The target is a putative transcriptional regulator from Cyanophyceae, possibly a single domain of it.

Target sequence: MEKFSEEIQRFIIHNVKTIDCLKILLFFKENSNEKWTIYNIGKKLYLHHTTVKEILKFLNKRGFLKIERQDKEHFYSYNPKNDDVDNMIEQLAQLDRYYPVSLINFIYSLSKNPIQSFADAFKLKSEEEE

Starting binder sequence: NNVSVDNLSLEKRARLTILFSPYVEADDSPEGEEAADSIDDIKFIIIKYAQKGKLSSEEFRREFNEKFNEVVDYMREKYGDELVEKLIKEVQ

This is the structural model for those sequences.
Amino acid sequence: MEKFSEEIQRFIIHNVKTIDCLKILLFFKENSNEKWTIYNIGKKLYLHHTTVKEILKFLNKRGFLKIERQDKEHFYSYNPKNDDVDNMIEQLAQLDRYYPVSLINFIYSLSKNPIQSFADAFKLKSEEEE
Amino acid sequence: NNVSVDNLSLEKRARLTILFSPYVEADDSPEGEEAADSIDDIKFIIIKYAQKGKLSSEEFRREFNEKFNEVVDYMREKYGDELVEKLIKEVQ
Repeated sequence: MEKFSEEIQRFIIHNVKTIDCLKILLFFKENSNEKWTIYNIGKKLYLHHTTVKEILKFLNKRGFLKIERQDKEHFYSYNPKNDDVDNMIEQLAQLDRYYPVSLINFIYSLSKNPIQSFADAFKLKSEEEE
Repeated sequence: NNVSVDNLSLEKRARLTILFSPYVEADDSPEGEEAADSIDDIKFIIIKYAQKGKLSSEEFRREFNEKFNEVVDYMREKYGDELVEKLIKEVQ
């Protein structure tokens, strides 16, 4: 693993669970003075609106976004709850820029269901020792 | 009283955590979010120690169990001891 601090690794596992979530979060960071609808984000990032909707709900729940209603539309914008969160997202943007393969591989390892794999490894070992 | 988790192997604790996951995911409260974070921490701990080749280490066991016990405590508080005991029997 590259020189990711344990702090940024924990941030990723808690808040950036998929590549699509990474893309959307960094999209907001890179466009921090703008506000977007689910439709706009889906078009820009080539993501289905249901995927975008779920990720925005999650990111808002984690305290990264602001939601504003204008007319009959909901607009989402970058709004980290404090400077520490903003700094962590900036570090994530730097990892994406300078170490994208390492970052992608780390996020991929989270999707392999590590708890199930760990438990299954004991099952196989147990059967061999019989 | 109730069946304790203290006698469960790490394998069984991992399987129990998997059984807890749907109940944790169903809870949108701040307590449910904290429990979900603890489950995510278990994932991180497994990945970290697997990369070091130290899944048999005392450090791994200690870190794993700390987070596992947080999830157990949440489950007992949120859903009650009877459900937790039922799920414990399912992994044995």

All structures and binding outcomes here are predictions from modeled target–binder complexes, not measurements.

## Variant 1

Against the target, Glu11Ser, Ala14Pro and Glu33Lys together make for a worse predicted binder than the starting design, which stays the current lead. In binder helix 1, Ser11 keeps target Phe122 but loses Ala119, while Pro14 adds target Ala119 to its contact with Phe118. Binder Arg15 loses its hydrogen bond to the target's Ala119 backbone. In helix 2, Lys33 replaces a salt bridge to target Lys61 with a like charge. Charge reversal and a helix-straining proline are both plausible costs.

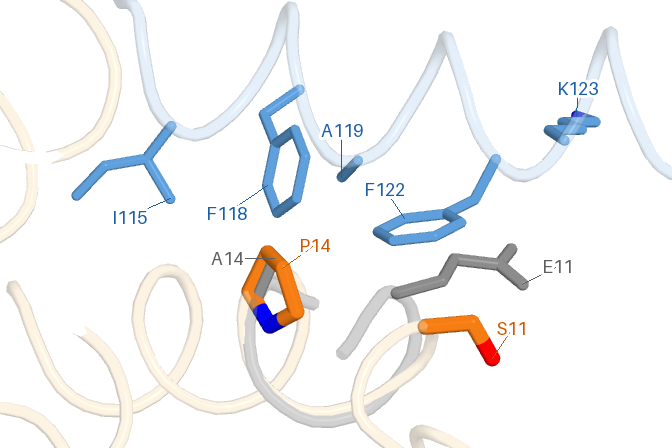
Ala14Pro and Glu11Ser beside target Phe118, Ala119 and Phe122, with old side chains gray, new ones orange and target residues blue. Each close-up shows one of several predicted models, with close polar atoms joined by dashes; some don't hold up in repeat predictions, and the text doesn't count them.

## Variant 2

With Ala14Pro, Asp41Ser and Lys48Leu, predicted binding weakens sharply. The model cannot place this binder reliably, so only the old contacts offer clues. In binder helix 2, Asp41 pairs with target Arg10 and hydrogen-bonds to His14, and Lys48 pairs with target Glu6. Serine and leucine cannot form those salt bridges, and proline may again strain helix 1.

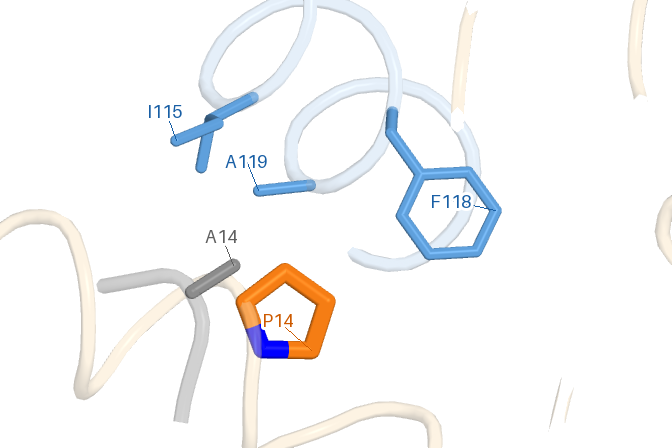
Ala14Pro near target Ile115, Phe118 and Ala119.

## Variant 3

Tested alone, Ala14Leu is predicted to bind about as strongly as the current lead and is not kept. Alanine touches only target Phe118, whereas leucine also reaches Ile115, Ala119 and Phe122. Binder Glu11 meanwhile loses target Ala119. A larger nonpolar side chain fits here, but the wider contact brings no evident benefit.

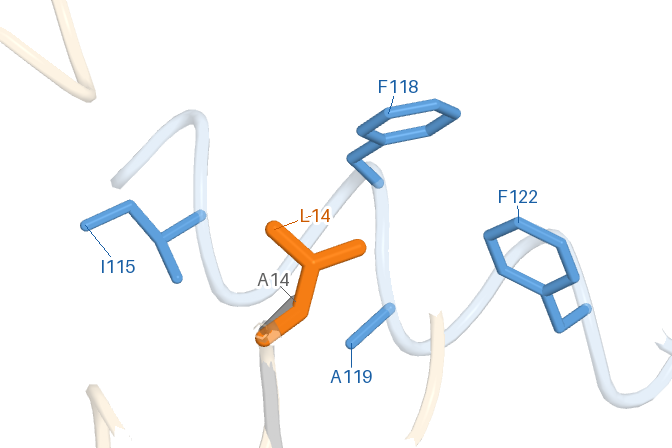
Ala14Leu among target Ile115, Phe118, Ala119 and Phe122.

## Variant 4

Arg15Ile, Glu33Tyr and Phe44Asn together are expected to weaken binding greatly. No trustworthy arrangement of the complex emerges. The changes remove binder Arg15's salt bridge to target Asp120, binder Glu33's salt bridge to target Lys61, and the helix 2 ring that lies across target Glu6, Gln9, Arg10 and Ile13. Any of these losses could matter.

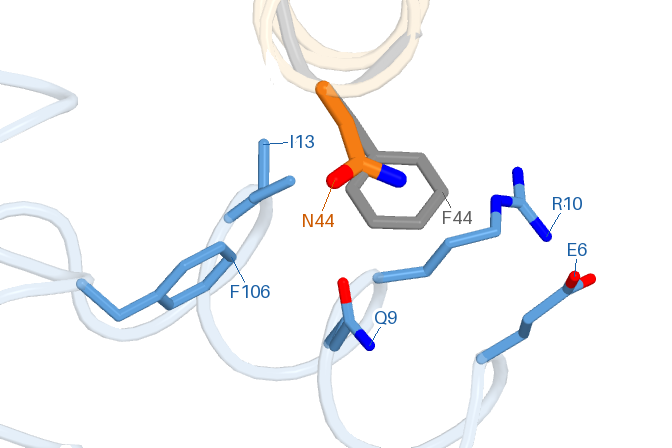
Phe44Asn facing target Glu6, Gln9, Arg10 and Ile13.

## Variant 5

This variant puts Ala14Ile, Asp37Glu and Lys48Met on the binder, and predicted affinity falls below the current lead's. Ile14 extends from target Phe118 to Ala119 and Phe122, but neighboring binder Arg15 loses its hold on Ala119. In helix 2, Glu37 preserves aspartate's contact with target His14 and salt bridge to Arg62. Uncharged Met48 only grazes target Glu6, giving up a salt bridge. The losses at binder positions 15 and 48 may outweigh the added packing.

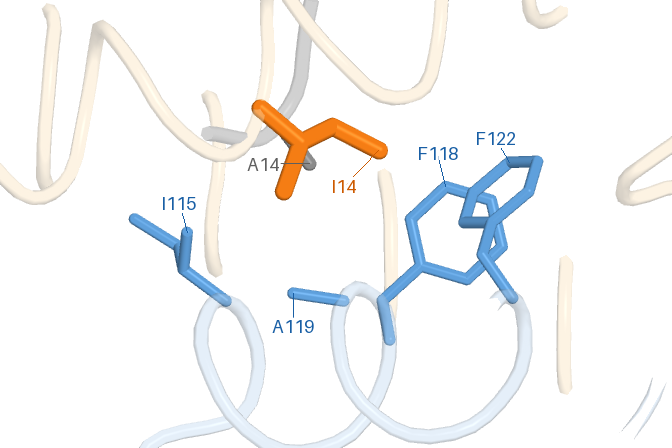
Ala14Ile beside target Phe118, Ala119 and Phe122.

## Variant 6

The changes are Ala14Ser, Ile46His and Phe60Leu, and the computed verdict is destabilizing for binding. All three binder positions, one in each helix, originally touch target Phe118. Ser14 trades it for Ala119, His46 keeps Phe118 and Pro114 but loses Ile115, and Leu60 keeps Phe118 with a smaller side chain. Binder Arg15 also loses its backbone hydrogen bond to the target. A more polar, less complete cover probably suits this hydrophobic patch poorly.

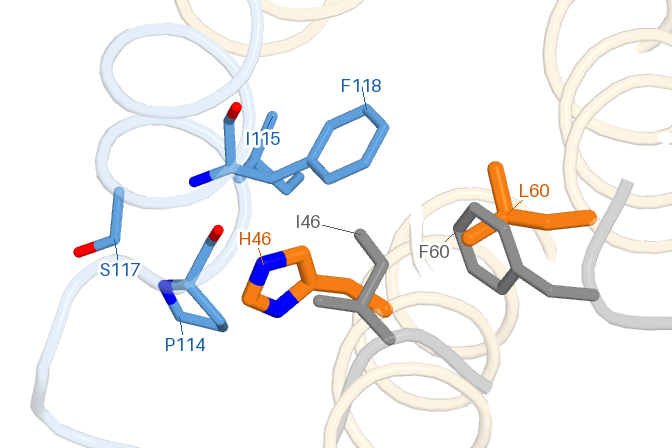
Ile46His and Phe60Leu around target Pro114, Ile115 and Phe118.

## Variant 7

Lys43Trp makes for a better predicted binder against the target and becomes the current lead. From binder helix 2, lysine touches only target Pro114 and Ile115. Tryptophan keeps both and reaches Ile13, Lys17, Leu110 and Asn113, spanning two stretches of the target chain. Its broad ring likely fills a largely nonpolar site better than a slim, charged chain does. Farther along the helix, binder Gln51 gains a hydrogen bond to target Gln9, and binder Lys52 a salt bridge to target Glu6.

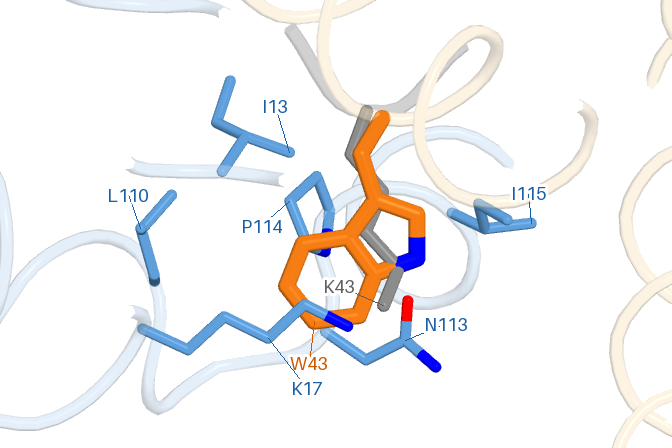
Lys43Trp among target Ile13, Lys17, Leu110, Asn113, Pro114 and Ile115.

## Variant 8

With Phe44Tyr, modeled binding weakens, so phenylalanine stays. The ring still rests against target Arg10 and Ile13, but its packing against Glu6 gives way to a hydrogen bond, and binder Lys48 no longer leans on Glu6. The new bond may not repay the cost of desolvating and accommodating a hydroxyl.

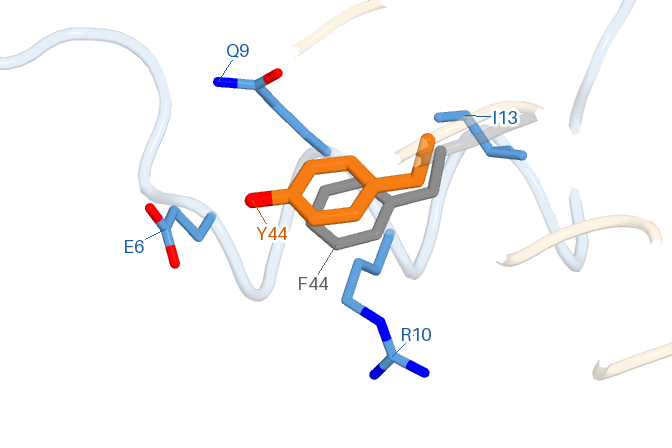
Phe44Tyr beside target Glu6, Arg10 and Ile13.

## Variant 9

Evaluated next, Ser21Glu is predicted to bind more strongly than the current lead and replaces it. Serine, in binder helix 1, makes no lasting target contact. The longer glutamate hydrogen-bonds to target Asn113, a loop residue that binder Trp43 also touches. Its reach and its ability to accept a bond from the asparagine amide probably explain the gain.

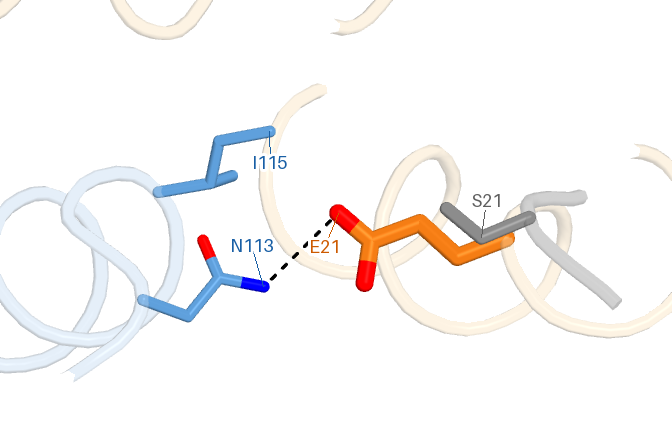
Ser21Glu near target Asn113 and Ile115.

## Variant 10

Ile18Val is expected to leave binding about as it is and is not carried forward. Both side chains sit against target Ile115 and Gln116 from binder helix 1. Valine is similarly branched and nonpolar, and isoleucine's extra carbon appears dispensable.

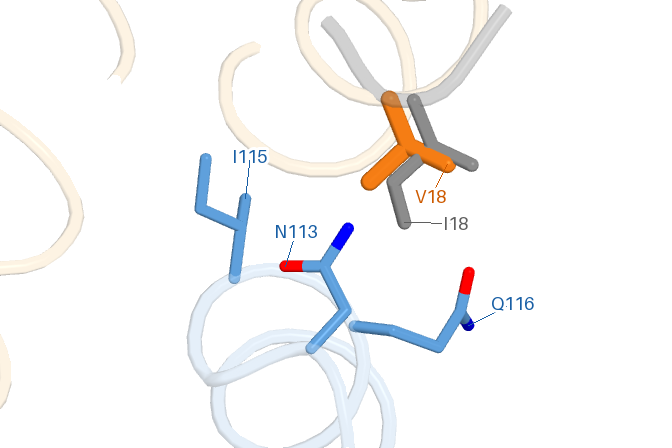
Ile18Val against target Ile115 and Gln116.

## Variant 11

With Gln51Asn on the binder, predicted affinity roughly matches the current lead's, and glutamine stays. The shorter amide in helix 2 loses the hydrogen bond to target Gln9 and only brushes that residue. This suggests that the bond contributes little, perhaps because water serves both amides about as well.

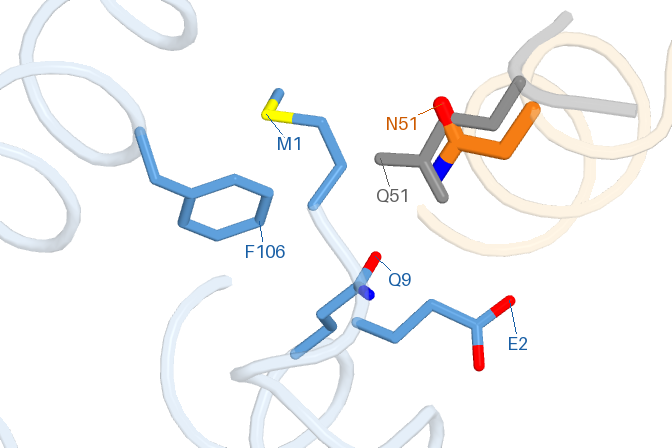
Gln51Asn near target Met1, Gln9 and Phe106.

## Variant 12

Ser4Asp, Glu25Arg and Asp28Glu are together predicted to stabilize binding, and all three enter the new current lead. Binder loop residue 28 exchanges a salt bridge with target Lys61 for one with Lys57, plus a backbone hydrogen bond with Lys61. Loop residue 4 stays clear of the target before and after. Arg25, in helix 1, brings a like charge near target Lys17, which would ordinarily be unfavorable. The longer acid at 28 is the most visible explanation, but no variant isolates it.

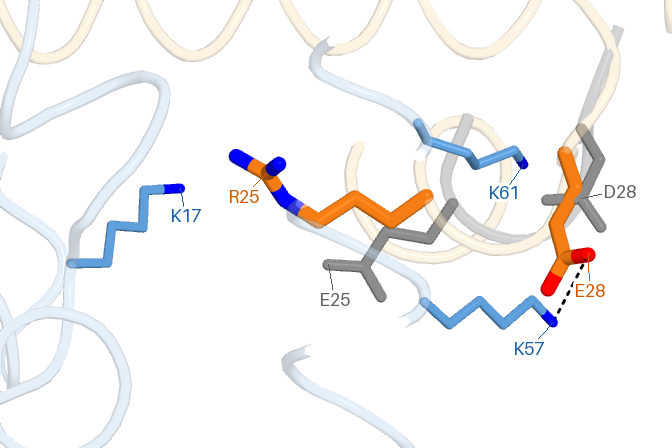
Asp28Glu and Glu25Arg near target Lys17, Lys57 and Lys61.

## Variant 13

On this newer current lead, Ala14Leu makes for a far worse predicted binder. The binder shifts on the target, and leucine touches only target Phe118, just as alanine does. Binder Glu11 loses target Phe122, and binder Arg15 loses its packing and hydrogen bond at target Ala119. Binder Phe44 picks up target Phe106 and Leu110, evidently without compensating. The same change is neutral in variant 3, so the shifted placement is a likelier cause than a simple lack of room.

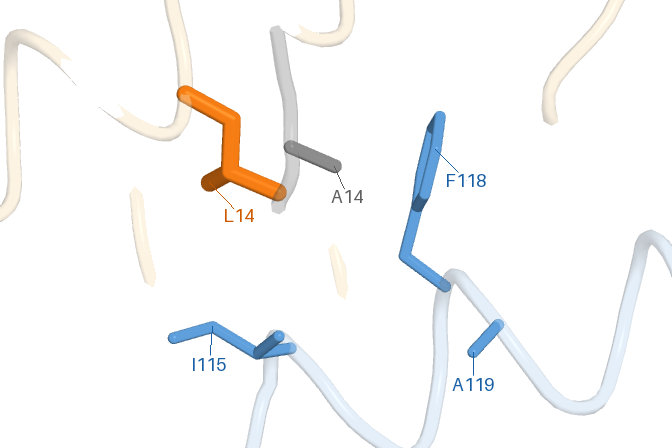
Ala14Leu near target Ile115, Phe118 and Ala119.

## Variant 14

With Ala14Leu, Ile18Val and Ser38Ala, predicted binding holds about steady, and the current lead is unchanged. Leu14 again spreads over target Ile115, Phe118, Ala119 and Phe122, and Val18 retains Ile115 and Gln116. Binder residue 38, in helix 2, has no stable target contact as either serine or alanine. A smaller neighbor one turn away might help leucine settle, though variant 3 accommodates it beside Ile18.

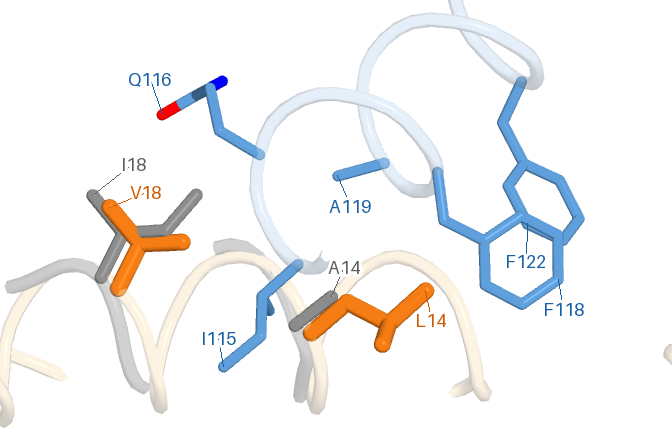
Ala14Leu and Ile18Val facing target Ile115, Gln116, Phe118, Ala119 and Phe122.

## Variant 15

Thr17Val, evaluated alone, is predicted to bind far more weakly than the current lead. Threonine in binder helix 1 touches target Ile115, while valine has no persistent target contact. Binder Trp43 also loses target Lys17, and binder Gln51 its bond to target Gln9. The two side chains are similar in shape, so the hydroxyl may help organize the binder locally, but the contacts do not explain so large a drop.

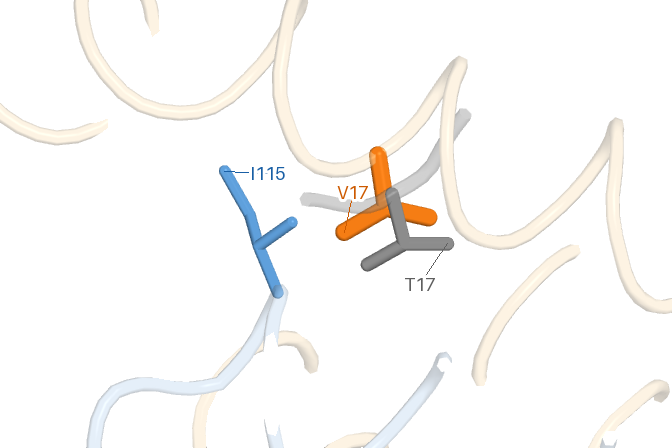
Thr17Val beside target Ile115.

## Variant 16

Ile46Leu is expected to weaken binding, and isoleucine stays. Leucine keeps target Ile115 and Phe118 but loses Pro114, while binder Glu11 gains a contact with target Lys123. The two side chains are equal in size and both nonpolar, so shape seems to matter: isoleucine's branching lets it cover the whole patch from helix 2.

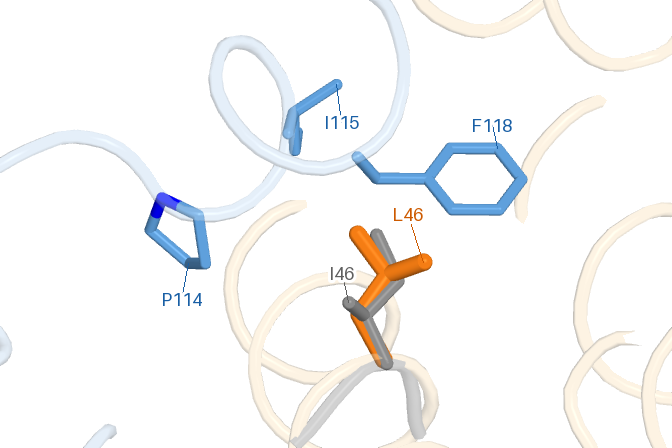
Ile46Leu against target Pro114, Ile115 and Phe118.

## Variant 17

The binder takes Glu11Met, Arg25Phe and Asp40Gln, and computed affinity decreases relative to the current lead. Met11 touches target Phe122 as glutamate does, and Phe25 removes the like charge near target Lys17 without making a contact of its own. In helix 2, Gln40 gains a hydrogen bond to target His14 but forfeits the salt bridge to Lys17. Binder Arg15 also disengages from target Ala119 and Asp120. The lost charge pairs are plausible causes.

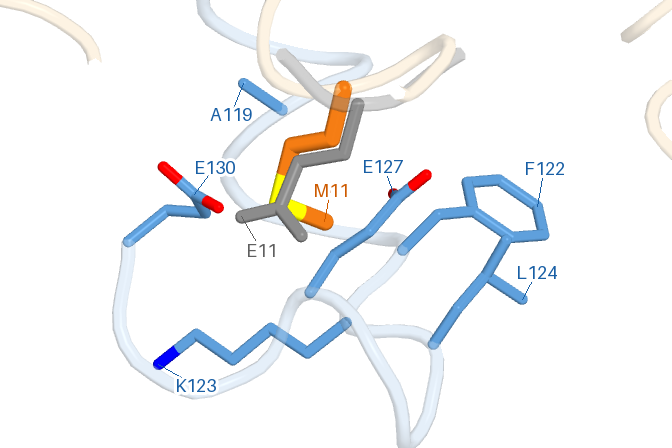
Glu11Met near target Ala119, Phe122 and Lys123.

## Variant 18

The change is Trp43Lys, a return to the starting residue, and the predicted verdict is strongly destabilizing for binding. Lysine holds only target Pro114 and Ile115, giving up Ile13, Lys17, Leu110 and Asn113. Binder Glu21 also loses its bond to target Asn113, and binder Thr17 its contact with target Ile115. Binder Lys48 regains a salt bridge to target Glu6, apparently to little effect. Tryptophan seems both to fill its own site and to support nearby contacts.

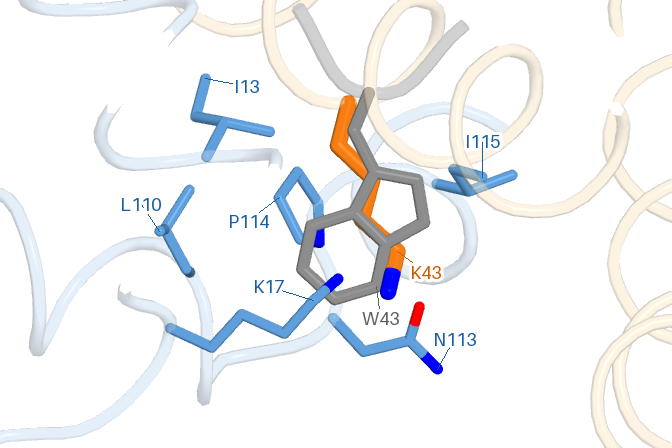
Trp43Lys among target Ile13, Lys17, Leu110, Asn113, Pro114 and Ile115.

## Variant 19

Against the target, Glu11Met, Asp41Glu and Ile46Tyr make for a far worse predicted binder. Met11 adds target Lys123 to Phe122, and Glu41 preserves aspartate's bonds to target Arg10 and His14. Tyr46 keeps target Phe118 and reaches Ala121, but abandons Pro114 and Ile115. Binder Arg15 loses its hydrogen bond and salt bridge, and binder Thr17 loses target Ile115. The bulky tyrosine is a reasonable suspect, although Arg15 also lets go in variant 17, which shares Met11.

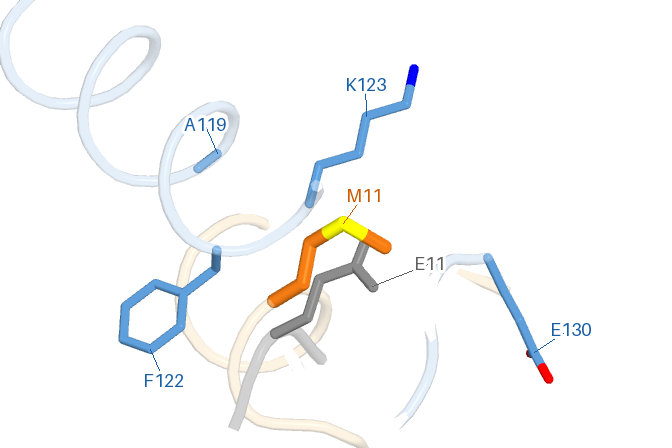
Glu11Met near target Ala119, Phe122 and Lys123.

## The final design

The best design overall is variant 12, which carries Ser4Asp, Ser21Glu, Glu25Arg, Asp28Glu and Lys43Trp. It is predicted to bind far better than the starting design, with a confidently modeled interface.

Final binder sequence: NNVDVDNLSLEKRARLTILFEPYVRADESPEGEEAADSIDDIWFIIIKYAQKGKLSSEEFRREFNEKFNEVVDYMREKYGDELVEKLIKEVQ

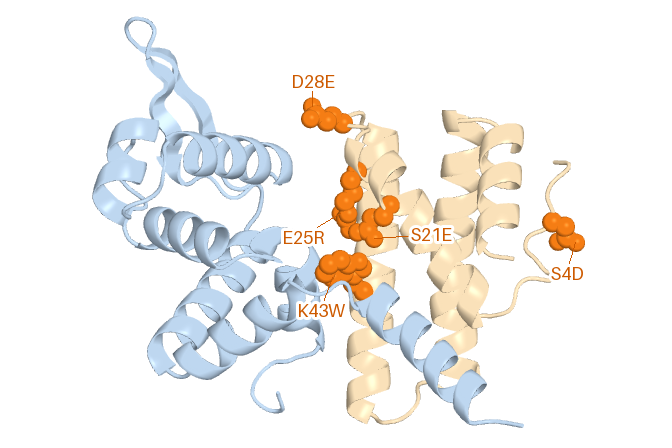
The whole final complex, with the target pale blue, the binder pale orange and the side chains that differ from the start as orange spheres.

## What this target wants

The predictions favor close nonpolar packing around target Pro114, Ile115 and Phe118. The best-supported feature is tryptophan at binder position 43, which links this patch to target Ile13, Lys17 and Leu110. On the binder, position 46 does best as isoleucine, 44 as phenylalanine and 17 as threonine. Position 18 accepts isoleucine or valine, while Leu10, Leu55 and Phe60 help enclose target Phe118. Alanine is the safest choice at binder position 14, where nothing larger brings a predicted gain.

Around that core, the predictions favor glutamate at binder position 21 for target Asn113. The best design also has acids at 28, 33, 37, 40 and 41, facing target Lys57, Lys61, Arg62, Lys17 and Arg10, and lysines at 48 and 52 near target Glu6. The evidence for most of these comes from combined changes or contacts alone. Binder Arg15 appears worth protecting, since every variant that loses its bond to the target's Ala119 backbone is predicted to bind more weakly.

The predictions disfavor lysine at binder position 43, valine at 17, tyrosine at 44 and leucine at 46. With less certainty, they also argue against proline in helix 1, polar rings at 46 and removing the charges that pair with the target.